Student: Which surface of the target, a SnoaL-like domain-containing protein from Burkholderia, does this minibinder cover?

Target: MNCRDIAQAFFDRYRQHDIEGMLALFAPDATIDYVPIAATGAAAVQGAAIWTALTDAFPDLSNEIDAIHADGAGRHATVEVTIRGTQAQDFLGIRHRGKSFSLRHAFVFEFDADARITRLTAYWDNVKLFEDLGKTTLG

Starting binder: PEEFLELLEKLYEKIQKEEEDEKEAKARFFRKLASSKKFRKIFPIEELEEMYEFLMSNATFEEFLEFMEEELKDKSEEDIKELVEVLKELLKR

Tutor: A largely helical patch: the target's L23, P28, A44 and V45 offer nonpolar surface, bordered by charged E20, D29, D56 and R116. All structures and binding effects here are computed, with no experimental measurements.

Student: Does the binder variant K23→A + E49→A + M56→G favour or disfavour binding?

Tutor: It is predicted to disfavour binding strongly. In helix 2, K23 loses its packing on target P28 and salt bridge to D29. In helix 4, A49 cannot keep glutamate's hydrogen bond to target Q46, and glycine may loosen the helix.

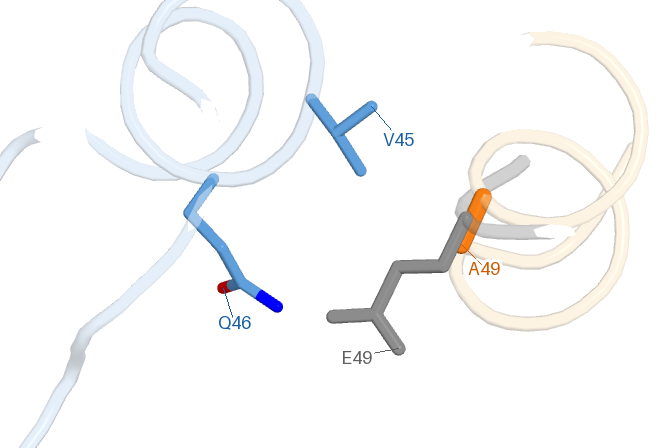
E49→A beside target V45 and Q46, with the old side chain gray, the new orange and target residues blue. Dashes in these pictures mark polar contacts in a single prediction; the discussion ignores those that don't recur across predictions.

Student: Is complex formation favoured or disfavoured by F30→Y + K32→E + E49→S?

Tutor: Strongly disfavoured, in the prediction. Y30 still rests on target A44 and V45, but E32 replaces a salt bridge to target E20 with a like charge, and short S49 only grazes V45 and Q46.

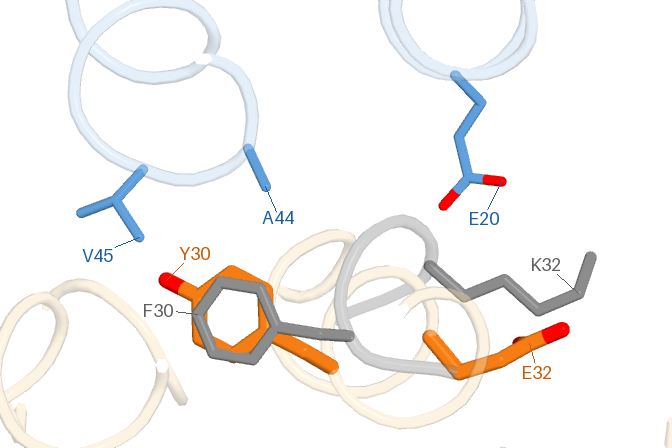
F30→Y + K32→E with target E20, A44 and V45.

Student: True or false: relative to the incumbent, our best design so far, S35→R + R40→I would favour binding.

Tutor: False; predicted binding is about unchanged. R35 loses serine's hydrogen bond to the target's E20 backbone, while I40, in helix 3, trades target T52 for A48 and A49. New polar contacts elsewhere may offset the losses.

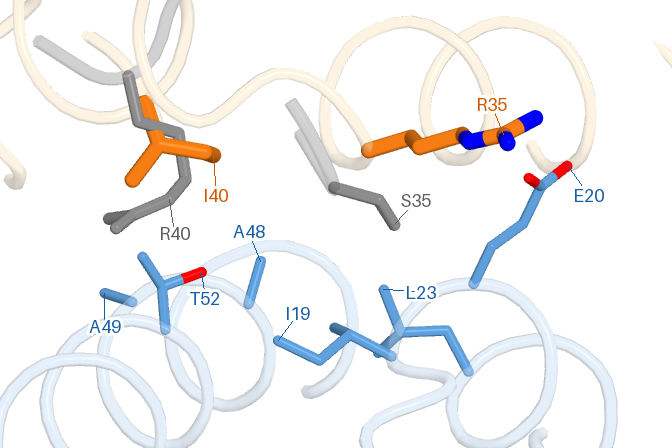
R40→I + S35→R near target E20, A48, A49 and T52.

Student: How does K32→S + A34→E affect binding?

Tutor: It disfavours predicted binding. Serine gives up the salt bridge to target E20, and E34 brings a charge beside nonpolar target L23, A44 and V45, probably a poor match.

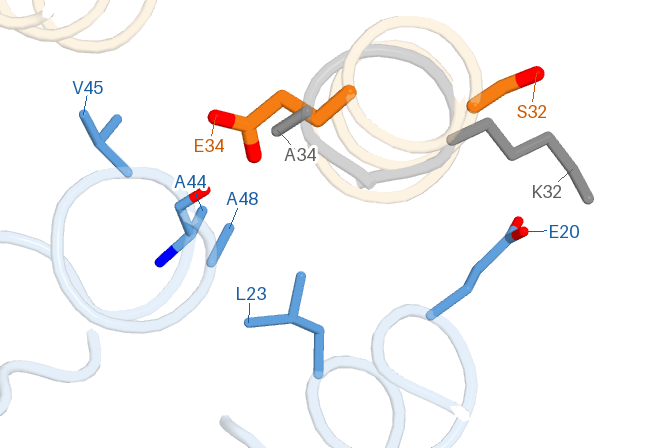
A34→E + K32→S near target E20, L23, A44 and V45.

Student: Is the complex favoured by F43→Y + E49→Q?

Tutor: Favoured, as modelled, making this the incumbent. Loop residue 43 has no stable target contact either way. Q49 stays against target V45 without the Q46 hydrogen bond, and binder R31 gains one to the target's A27 backbone. These contacts don't clearly explain the gain.

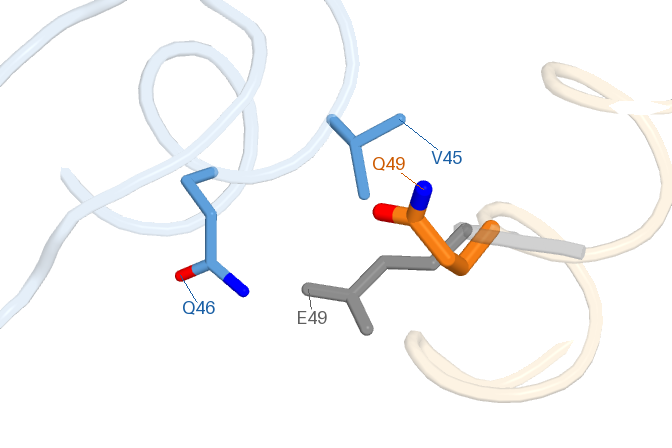
E49→Q with target V45 and Q46.

Student: True or false: E24→I + L48→G + Y52→N would favour binding.

Tutor: False; predicted binding is far worse, and the binder cannot be placed reliably. Gone are E24, which paired with target R116, and helix 4's Y52, which covered target A42, A44 and V45 and hydrogen-bonded to the P28 backbone. Glycine may also weaken that helix.

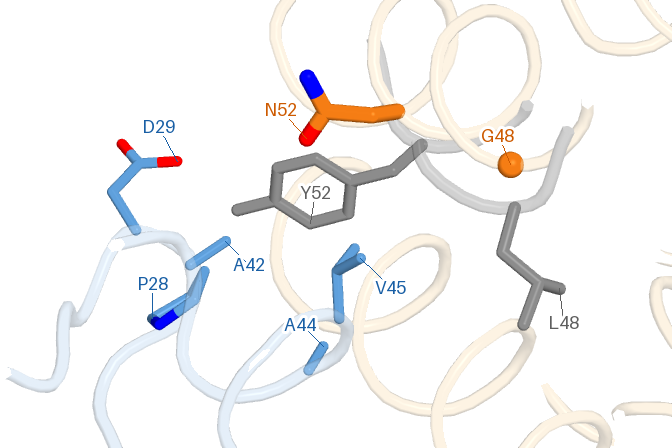
Y52→N + L48→G laid onto the earlier pose, near target P28, A42, A44 and V45.

Student: What does E24→I + K37→R do for binding?

Tutor: It is predicted to disfavour it. R37 keeps the salt bridge to target D56 and adds a hydrogen bond to T55, so the likelier cost is I24, which cannot pair with target R116.

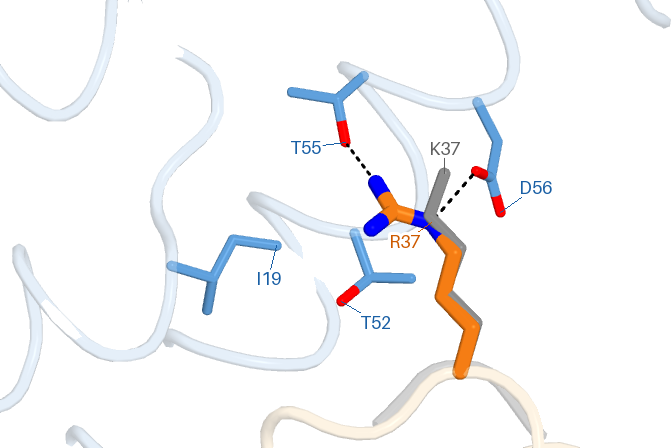
K37→R near target T52, T55 and D56.

Student: Is formation favoured or disfavoured by E24→D + R31→K + A34→I?

Tutor: Strongly disfavoured, computationally. D24 still pairs with target R116 but no longer lies against P28, and K31 loses the hydrogen bond to the target's A27 backbone. Bulkier I34 gains packing on target V45 and A48, without rescuing the variant.

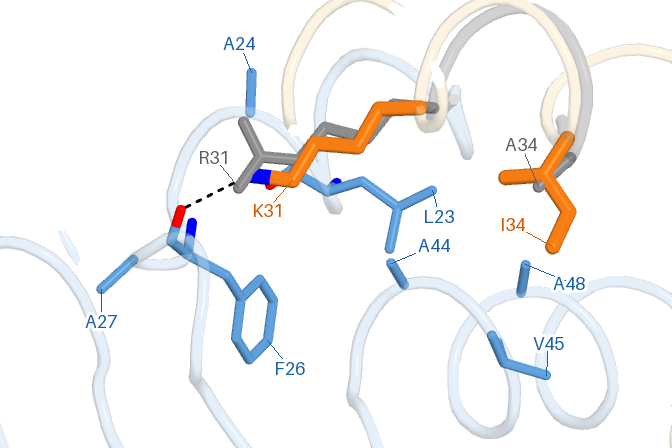
R31→K + A34→I near target L23, A27, V45 and A48.

Student: True or false: K23→P + R93→K would favour binding.

Tutor: False; predicted binding falls sharply. Proline loses the salt bridge to target D29 and may distort helix 2. At the binder's C-terminus, K93 drops arginine's pairing with target E20.

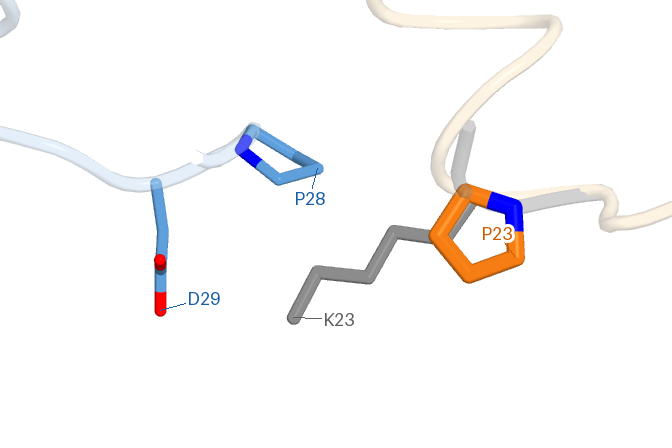
K23→P with target P28 and D29.

Student: Does R31→Q + S35→T favour or disfavour binding?

Tutor: Neither, in the prediction. Both positions lose hydrogen bonds to the target backbone, but Q31 picks up target A44 and T35 meets A48. Packing seems to compensate.

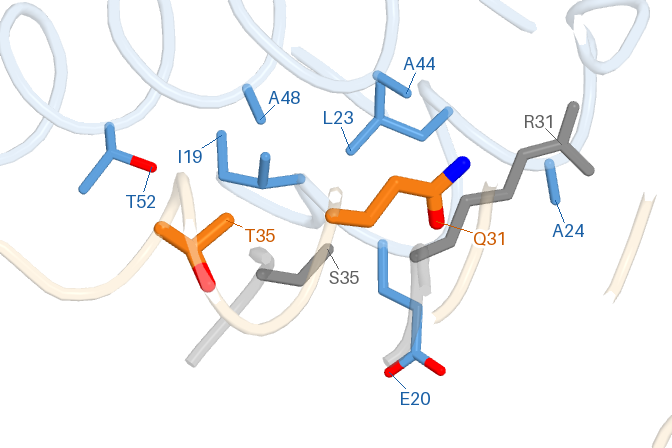
R31→Q + S35→T near target E20, L23, A44 and A48.

Student: Is the complex favoured by S35→Q + Q49→H?

Tutor: Favoured, as computed, and it becomes the incumbent. Longer Q35 reaches target I19 and A48 and hydrogen-bonds to E20. H49 spreads across target G41, V45 and Q46 and hydrogen-bonds to the A42 backbone. Both combine packing with polar contact, so either could be responsible.

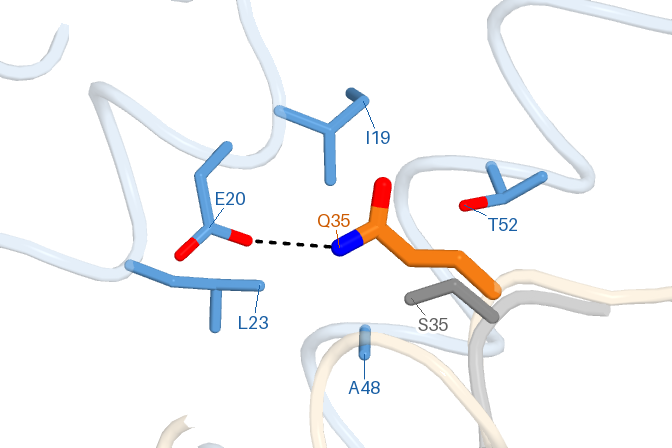
S35→Q near target I19, E20 and A48, with the old binder laid onto the new pose.

Student: True or false: I42→A + E46→N + H49→Q would favour binding.

Tutor: False; it disfavours predicted binding. Binder positions 42 and 46 make no lasting target contact. Q49 keeps the hydrogen bond to target A42 but loses histidine's packing, suggesting the ring matters.

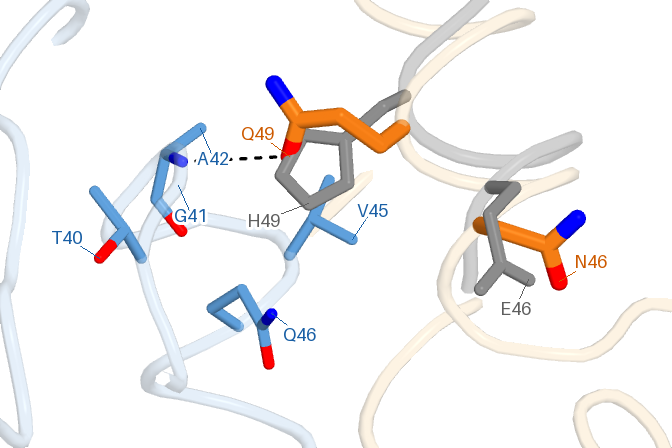
H49→Q + E46→N near target G41, A42, V45 and Q46.

Student: How does R28→K + E46→N affect binding?

Tutor: It is modelled as unfavourable. R28, in helix 2, only brushed target E20, and lysine loses that, while binder I45 leaves target Q46. Such small changes hardly explain the result.

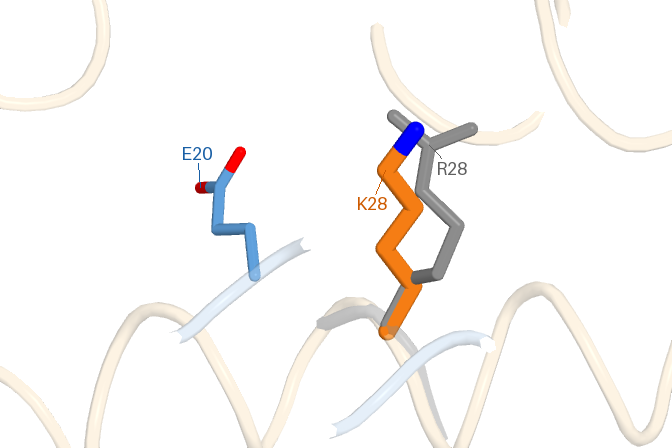
R28→K with target E20.

Student: Is formation favoured or disfavoured by E2→N + R31→S + E46→N?

Tutor: Favoured, in the prediction, so these swaps carry forward. Neither asparagine holds a target contact. R31 bonded to target E20 and L23 but sat near positive R116. Small S31 removes that possible repulsion and lies against target A44 with a backbone-to-backbone hydrogen bond, while binder K32 pairs with E20. Serine is a plausible cause, though not isolated.

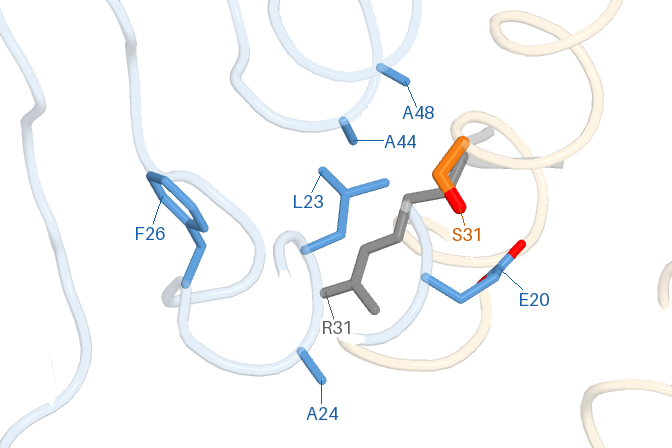
R31→S near target E20, L23 and A44.

Student: True or false: K23→Q + E24→L + A27→R would favour binding.

Tutor: False; binding is expected to weaken. R27 hydrogen-bonds to the target backbone at L23, F26 and A27, but the salt bridges to target D29 and R116 vanish, as does binder S31's backbone bond.

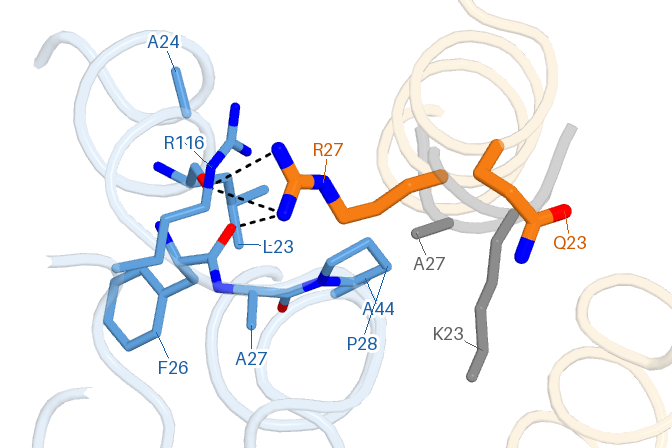
A27→R + K23→Q near target L23, F26, P28 and R116.

Student: What does F30→E + M56→R do for binding?

Tutor: It strongly disfavours predicted binding. Both old residues only skimmed the target, so they may have supported the binder's own fold. E30 puts charge against target V45, and binder H49 loses its hold on target G41 and A42.

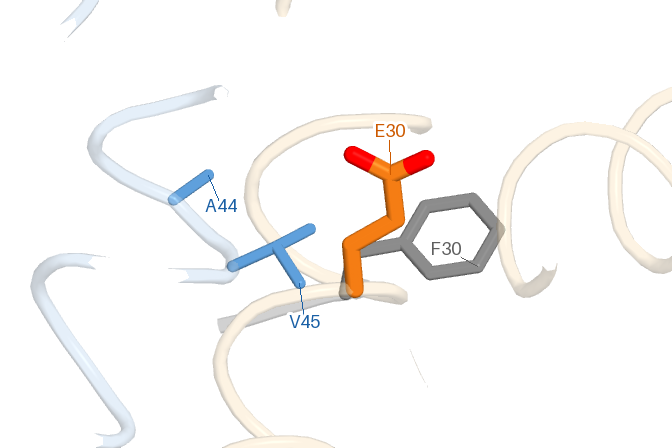
F30→E with target A44 and V45.

Student: Is the complex favoured by K23→Y + R40→S + H49→Q?

Tutor: Strongly disfavoured, as modelled. Y23 still touches target P28 but cannot form the D29 salt bridge, S40 leaves target A49, and Q49 again loses the ring's packing.

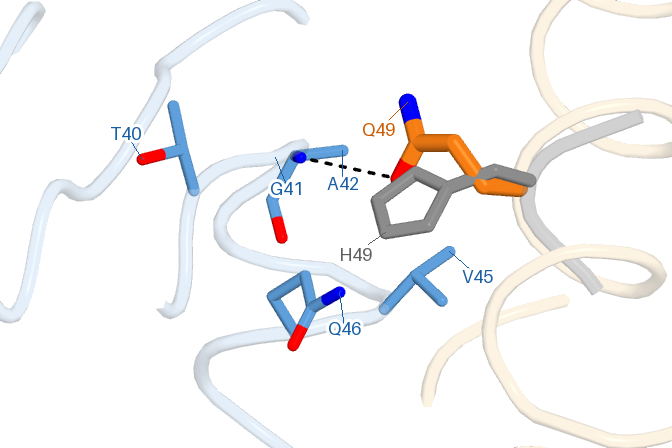
H49→Q near target G41, A42, V45 and Q46.

Student: Which design is best overall?

Tutor: The one carrying E2→N + R31→S + S35→Q + F43→Y + E46→N + E49→H. It is predicted to bind far better than the start, with a confidently modelled interface.

Final binder: PNEFLELLEKLYEKIQKEEEDEKEAKARFFSKLAQSKKFRKIYPINELHEMYEFLMSNATFEEFLEFMEEELKDKSEEDIKELVEVLKELLKR

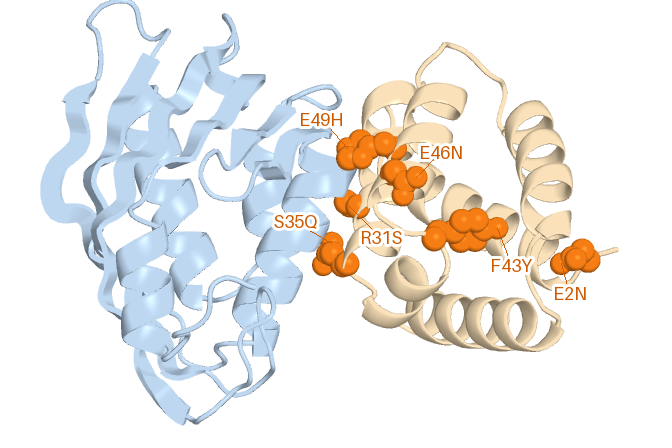
The final complex, with the target pale blue, the binder pale orange and side chains that differ from the start as orange spheres.

Student: What does this target want from a binder?

Tutor: Swaps came in groups, so individual roles are inferred. The predictions favour long, charged side chains at the rim: binder K23 and E24 lie on target P28 and pair with D29 and R116, while K32 pairs with E20. They favour small S31 against target A44, and side chains that both pack and hydrogen-bond: binder Q35 at target I19 and E20, and H49 and Y52 around target A42 and V45.

They argue against breaking those rim salt bridges, shortening binder residue 49, placing acids at 30 or 34 beside the nonpolar patch, and putting glycine or proline into the interface helices.